# Side-chain preferences of a minibinder for an Enterobacteriaceae transmembrane regulator

A tyrosine projects from a helix of the target, a transmembrane regulator from Enterobacteriaceae, offering a binder both an aromatic face and a hydroxyl group. Around it lies a site, rich in basic residues, that extends across a strand and into a loop.

The target sequence, which may represent one domain of the protein, is: MSQNNYLIDKRVILDCERMTLSSAGESITISESERSLLIAFYEGLFKKDDLINYVWGRKGVVVSDASYYKLINQLRGSFDKIGLKAASVVTRPRVGVLLSVSIEPLSNEDQNTALPAVAETELSMVETRHNDTIISPTQGR

The starting design, a 79-residue minibinder, is: PSPKEMMEETELQTLNLENDFFNDVYRMVAEQLPESGLTAEQLFEKLFAEHFADFEAKKEVLAELYDKYYALYKAEQAQ

Modelled complex:
Amino acid sequence: MSQNNYLIDKRVILDCERMTLSSAGESITISESERSLLIAFYEGLFKKDDLINYVWGRKGVVVSDASYYKLINQLRGSFDKIGLKAASVVTRPRVGVLLSVSIEPLSNEDQNTALPAVAETELSMVETRHNDTIISPTQGR
Amino acid sequence: PSPKEMMEETELQTLNLENDFFNDVYRMVAEQLPESGLTAEQLFEKLFAEHFADFEAKKEVLAELYDKYYALYKAEQAQ
Repeated sequence: MSQNNYLIDKRVILDCERMTLSSAGESITISESERSLLIAFYEGLFKKDDLINYVWGRKGVVVSDASYYKLINQLRGSFDKIGLKAASVVTRPRVGVLLSVSIEPLSNEDQNTALPAVAETELSMVETRHNDTIISPTQGR
Repeated sequence: PSPKEMMEETELQTLNLENDFFNDVYRMVAEQLPESGLTAEQLFEKLFAEHFADFEAKKEVLAELYDKYYALYKAEQAQ
């Protein structure tokens, strides 16, 4: 069964079919090349030539160095937009480019629970009727 | 700072160099596009290629620093 969803930094979901990054109810679209680059990192690829081959070469497409660096910059921009640090896409000199945060497959059962359900924080609500300080069954939200 | 911290700082400097180079090429595109006769993409490719050797030379300096700190880190780990 092919893997569709990945969890990045334990908090951002990559949806490969929809080509989105999602966190906390926000979602952005990424390019096919950005999706492929993220999967290349998950597969353990890090050298420039291996990344270029994975993203473009396997499809018979030849690209310039400028295209490679544009892609890295694009991914860093997408990380900023969804609340990941651009610095998580690390150039390690003489080694290559890699993620400094985790990327893990996300099972179908885990997809709905990848984000903590604390929106309200179990932040606490309880009661007298005078105050609402703890989430209780009767608060209904 | 420890050798590991210096390796991490060098990685950050390399990222900053890449971002700066990318932004410099885009700035040159914005400055030159009106008179260039090219599309923005074509001009970006041209200017990127023209300055790529200098950019790569600067990255090589950082790569040499990274190798130095890595060697110090390995020596520290052998203690």

All structures and binding effects described here are computed estimates that await experimental confirmation.

The binder's second helix surrounds that tyrosine, target Y69, with F48, F52 and F55, and continues toward the target loop bearing P93 and R94. Its first helix meets target K70, N73 and R76 and the strand from V90 to R92. Each step mutates the current lead, initially the starting design, and is judged against it.

## The first helix beside target R76

Step 1 combines L15->G in the first helix with K68->A in the second, and is strongly disfavored by the calculation. Binder L15 originally rests against target R76 and A87, while K68 has no consistent partner. The variant cannot be placed reliably on the target, so its contacts offer no explanation, and neither mutation can be blamed alone.

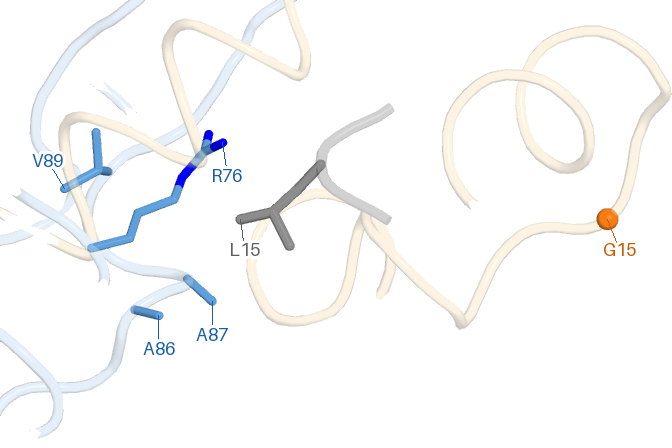
L15->G near target R76, A86, A87 and V89, with the variant overlaid on the earlier pose (old side chain gray, new orange, target residues blue). These views use one predicted model apiece and draw its polar contacts as dashes; the text follows the consensus of the predictions, so the two can differ.

With L15->W and L62->F, step 2 ranks lower. The tryptophan stays against target R76 but meets A86 in place of A87. On the second helix, binder L62 grazes target P93, whereas phenylalanine finds no lasting contact. The added bulk appears to bring little useful packing.

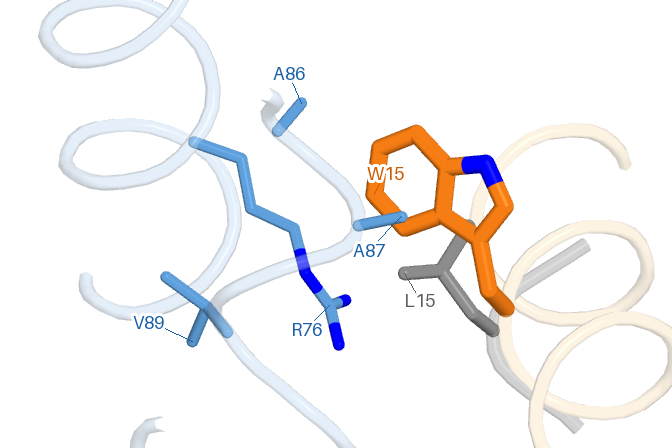
L15->W beside target R76, A86, A87 and V89.

## The second helix along the P93–R94 loop

Step 3 introduces Y66->F and D67->Y, and computed binding goes down sharply. In the current lead, binder Y66 lies against target P93 and D67 forms a salt bridge with target R94. The mutations remove a hydroxyl and a negative charge. Losing the salt bridge is a plausible cost, but no dependable arrangement of the complex emerges to confirm it.

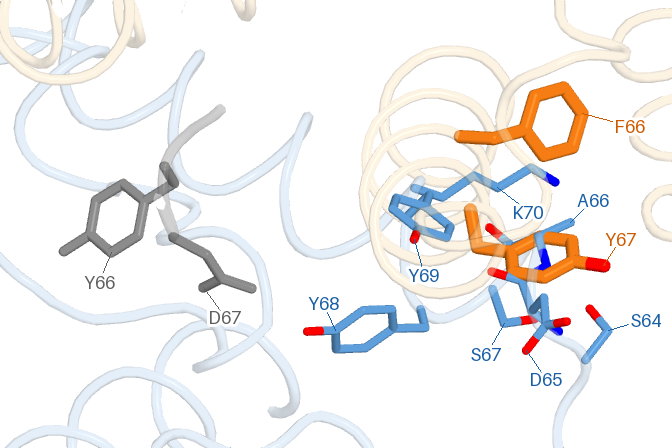
Y66->F and D67->Y overlaid on the earlier pose, with target S64 through K70 drawn.

K59->T and E64->R, in step 4, leave computed binding essentially unchanged and are not retained. The shorter threonine gives up the hydrogen bond from binder K59 to target Y69, and binder E56 loses its own bond to that tyrosine. Position 64 only brushes target R94 with either charge. These hydrogen bonds may contribute little, unless the two mutations offset each other.

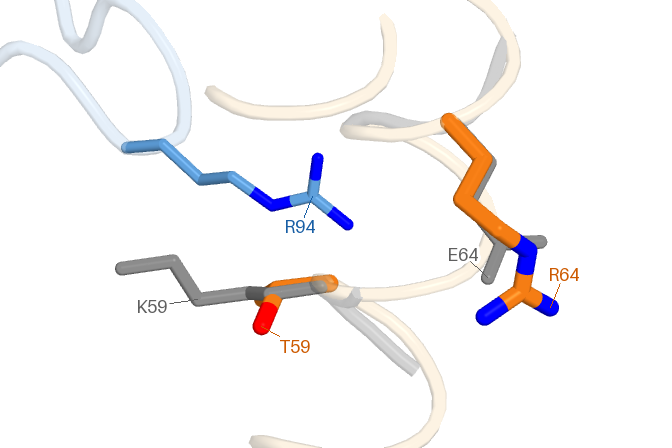
K59->T and E64->R with target R94, the old binder superposed on the new pose.

Step 5, L62->K with Y66->N, is predicted to destabilize the complex. Binder Y66 loses its contact with target P93, and the faint contact between L62 and that proline also disappears. Aromatic rings often sit well against proline, so the smaller, polar asparagine probably leaves a useful surface uncovered.

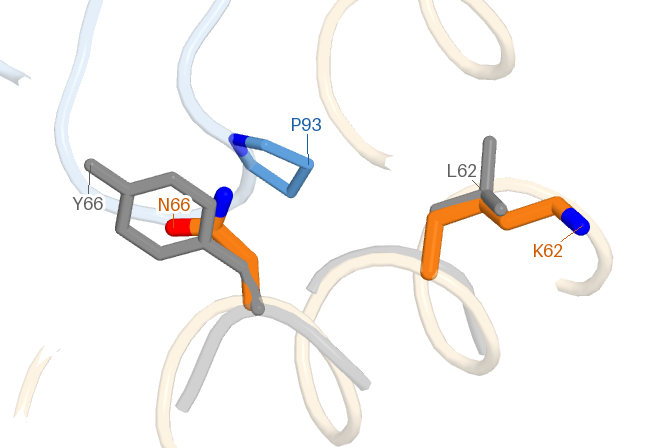
Y66->N and L62->K near target P93, the old binder superposed on the new pose.

Step 6 pairs Y26->K, in the first helix, with E64->R and is superior by the score. Binder Y26 only skims target K70, and the lysine replacing it has no regular partner. Binder R64 brings a positive charge near target R94, which would ordinarily be unfavorable. These contacts do not explain the gain, but both mutations pass into the current lead.

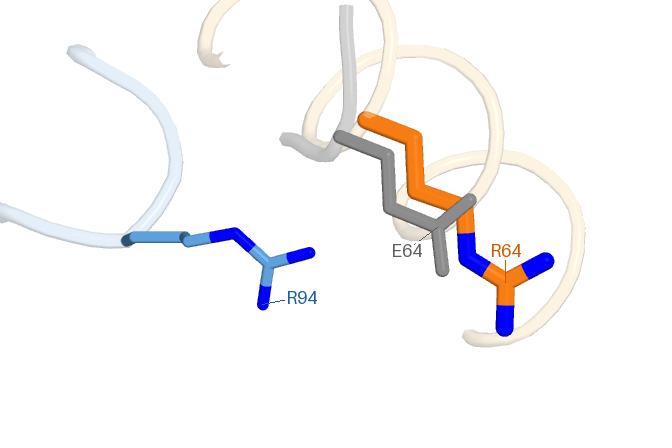
E64->R beside target R94.

## The surface around target Y69 and its flanks

In step 7, F55->L with R64->T ranks lower than this new lead. Leucine still touches target Y69, and threonine replaces the possible repulsion from target R94 with a hydrogen bond. Binder A63 gains contact with target P93, while D67 ceases to lie closely against R94. Poorer packing, including the loss of a ring beside Y69, may outweigh the new bond.

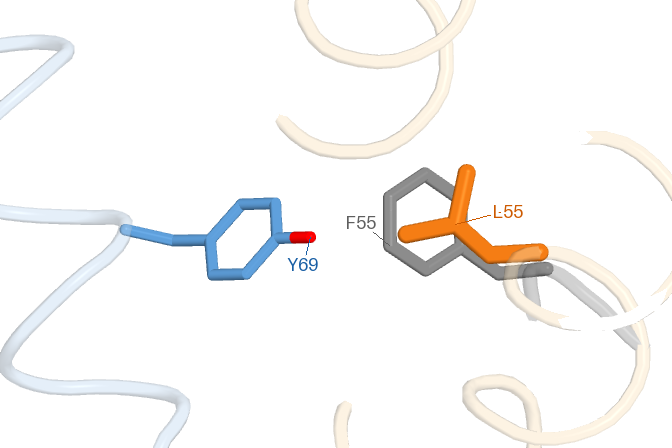
F55->L against target Y69, the old binder superposed on the new pose.

Computed binding falls steeply in step 8, which carries F22->L and F55->N. Beforehand, binder F22 extends from the first helix over target K70 and N73, and F55 adjoins target Y69. The variant's placement is too uncertain to interpret, although removing both rings plausibly costs much nonpolar contact.

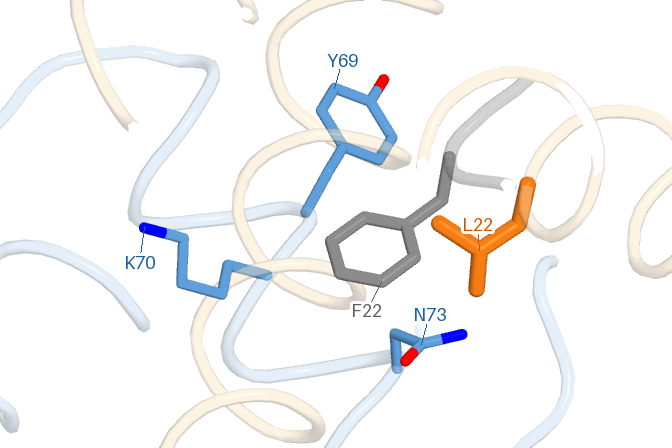
F22->L near target Y69, K70 and N73, with the variant overlaid on the earlier pose.

Step 9 makes F44->R and A63->G in the second helix and is far inferior by the score. Binder F44 had covered target A66 and K70, whereas arginine sets its positive charge beside that lysine. Glycine reduces A63's contact with target R94 to a light touch on the loop. The binder also moves: T14 reaches target P93, but E18 draws away from target Y69 and F22 from target K70. Repulsion and lost packing probably both contribute.

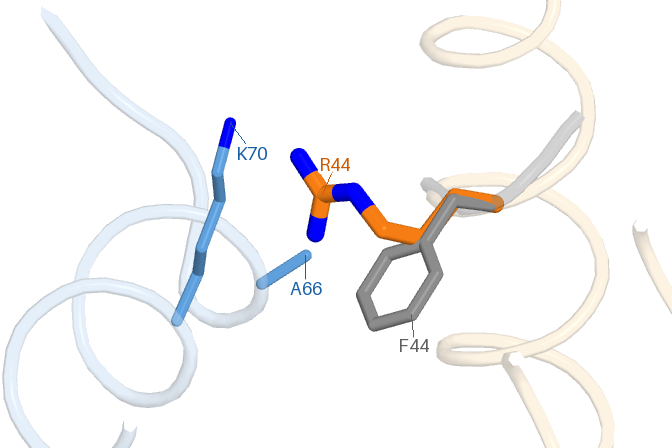
F44->R beside target A66 and K70, the old binder superposed on the new pose.

E18->L and D67->W, in step 10, are predicted to destabilize the complex greatly. From the first helix, binder E18 forms a salt bridge with target R76, hydrogen-bonds to T91 and lies against Y69 and T91; leucine keeps only the Y69 contact. Tryptophan meets target R94 and V95 and bonds to the P93 backbone, but forfeits D67's salt bridge. Binder F44 also leaves target A66. The new contacts seem a poor exchange for acids facing arginines.

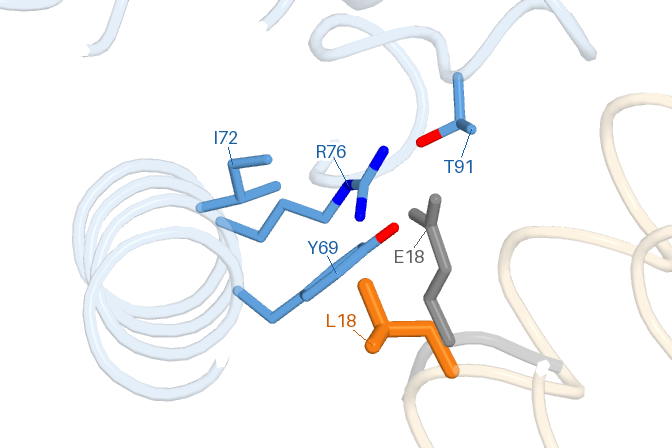
E18->L among target Y69, I72, R76 and T91.

Step 11, L15->V with F48->Y, is disfavored by the calculation. Valine preserves the contacts with target R76 and A87, while tyrosine retains target A66 and Y69 but loses D65. Binder E11, E18 and F52 also lose packing against target R92, Y69 and D65, respectively. Such scattered losses suggest that even modest changes of shape can loosen the fit.

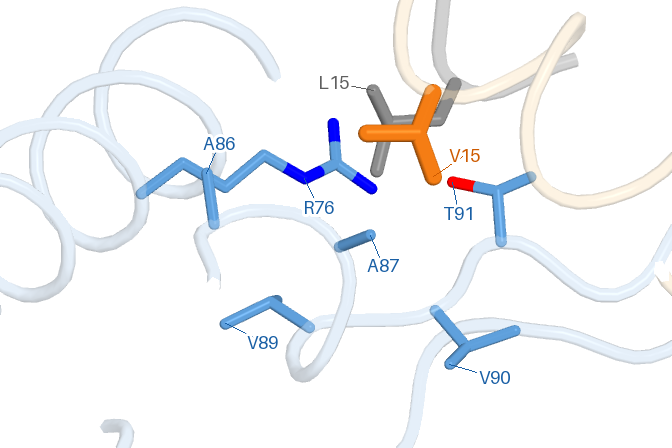
L15->V near target R76, A86, A87 and V89 through T91.

Step 12 brings E9->L and A63->D, and ranks far lower. Position 9, in the first helix, engages the target in neither form. Aspartate at 63 touches target P93 and R94 without forming a salt bridge, while binder E11 loses packing against target R92 and K59 its bond to target Y69. A carboxylate may be costly to accommodate here without a well-placed partner.

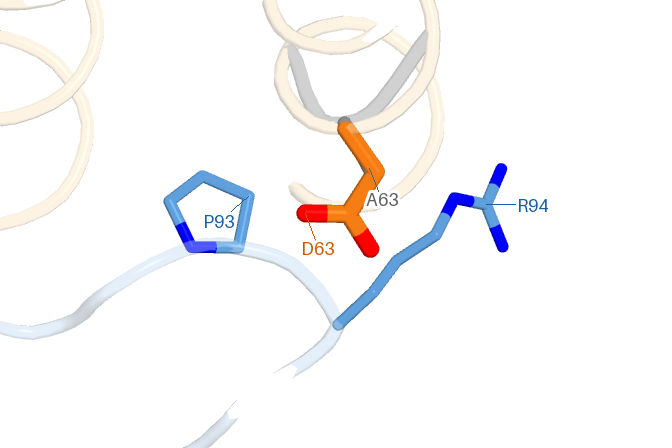
A63->D against target P93 and R94, the old binder superposed on the new pose.

For F52->K and K59->Y, in step 13, computed binding goes down. Lysine at 52 gains a salt bridge with target D65 but abandons Y69, and tyrosine at 59 trades the hydrogen bond to Y69 for contact with target P93. The binder settles differently, bringing T14 against P93 as well. The added charge pair apparently fails to compensate for the thinner cover around Y69.

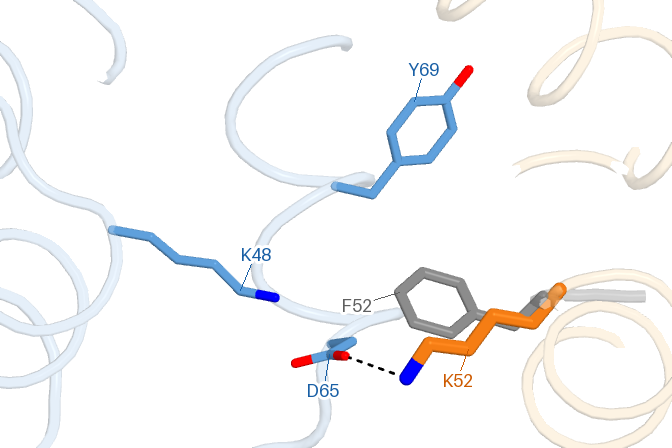
F52->K with target K48, D65 and Y69.

The calculation strongly disfavors step 14, F55->I with D67->N. These mutations remove a ring beside target Y69 and the charge that pairs with target R94. No trustworthy bound geometry results, so the cause is uncertain, though the outcome agrees with earlier replacements at both positions.

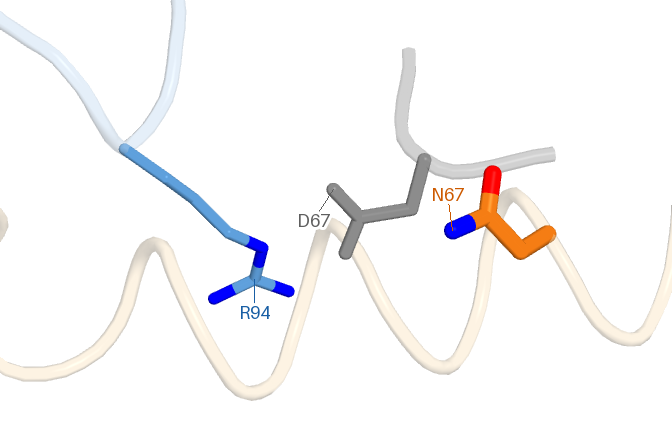
D67->N near target R94, with the variant overlaid on the earlier pose.

## The polar patch at target N73, R76 and T91

Step 15 combines L15->G with R64->E, and computed binding goes up greatly. Glycine leaves only a trace of contact with target R76, but binder N19, one helical turn away, now hydrogen-bonds to target N73 and R76. Restoring E64 removes the positive charge near target R94, while binder F44 loses contact with target K70. Both mutations enter the current lead.

Removing the leucine may give N19 room, and relief of repulsion may also help. Yet the same glycine fares very poorly in step 1, alongside A68 and Y26, so any benefit appears to depend on the surrounding sequence.

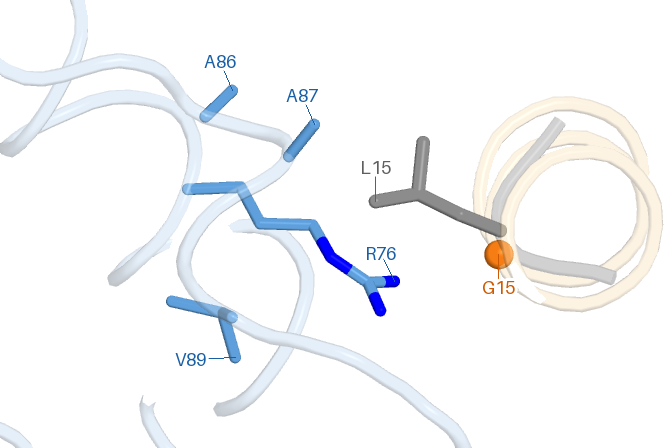
L15->G beside target R76, A86, A87 and V89.

Step 16, E18->Q with F55->M, is markedly inferior by the score. Glutamine hydrogen-bonds to target Y69 and T91 but cannot keep the salt bridge with R76, and methionine remains against Y69. Binder T14 gains contact with target P93 and E56 a bond to Y69, while N19 loses its bond to target N73. With so much contact preserved, the missing charge, the missing ring or both are the likely cause.

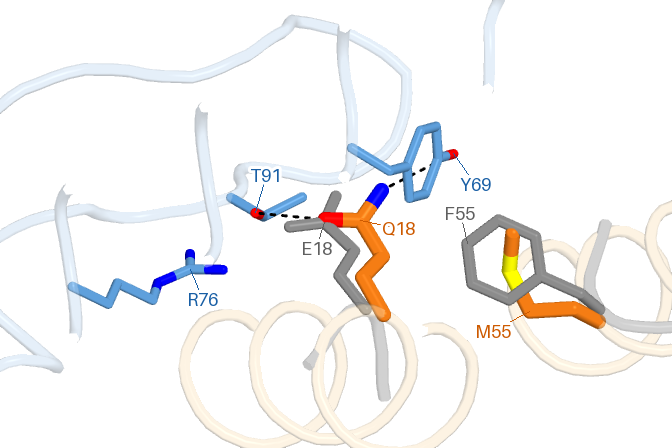
E18->Q and F55->M with target Y69, R76 and T91, the old binder superposed on the new pose.

N19->S and A63->D, in step 17, are predicted to destabilize the complex severely. The shorter serine reaches target N73 but not R76, and aspartate again meets target R94 without a salt bridge. Binder F44, F48 and K59 lose their respective contacts with target A66, D65 and Y69, while binder E56 approaches the similarly charged D65. Since step 12 shares the aspartate, the decline cannot be assigned to serine alone.

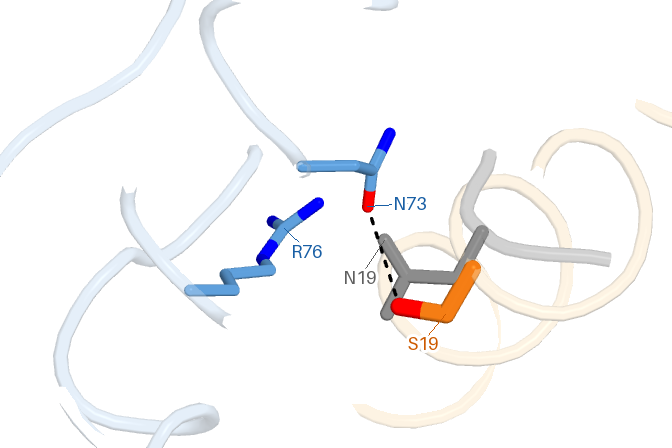
N19->S beside target N73 and R76.

## What the target asks of a binder

The highest-ranked design is that of step 15: PSPKEMMEETELQTGNLENDFFNDVKRMVAEQLPESGLTAEQLFEKLFAEHFADFEAKKEVLAELYDKYYALYKAEQAQ

It ranks far above the starting design and has a confidently predicted interface. Because position 64 returns to glutamate, it differs from the start only by L15->G and Y26->K.

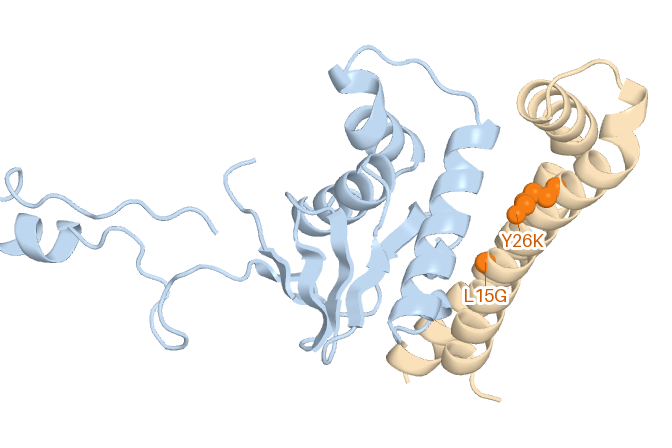
The whole final complex, with the target pale blue, the binder pale orange and the side chains that differ from the start as orange spheres.

The predictions favor an aromatic center, with binder F48, F52 and F55 around target Y69, F22 against target K70 and N73, and F44 against target A66. On either side they favor acids facing arginines: binder E18 pairs with target R76 while bonding to T91, and D67 pairs with target R94. Binder E11 and E60 add salt bridges to target R92 and R94, although neither is varied here.

Along the target loop, the preferred binder residues are a small alanine at 63 and tyrosine at 66. Beside target R76, the best-ranked combination is glycine at 15 with a hydrogen-bonding asparagine at 19, in a binder that also carries K26, E64 and K68.

Since every step changes two residues, preferences at single positions remain inferences. Within that limit, the predictions argue against neutralizing binder E18 or D67, replacing the central phenylalanines, placing a positive charge at 44 or introducing aspartate at 63, even when the variant gains a hydrogen bond or salt bridge in return.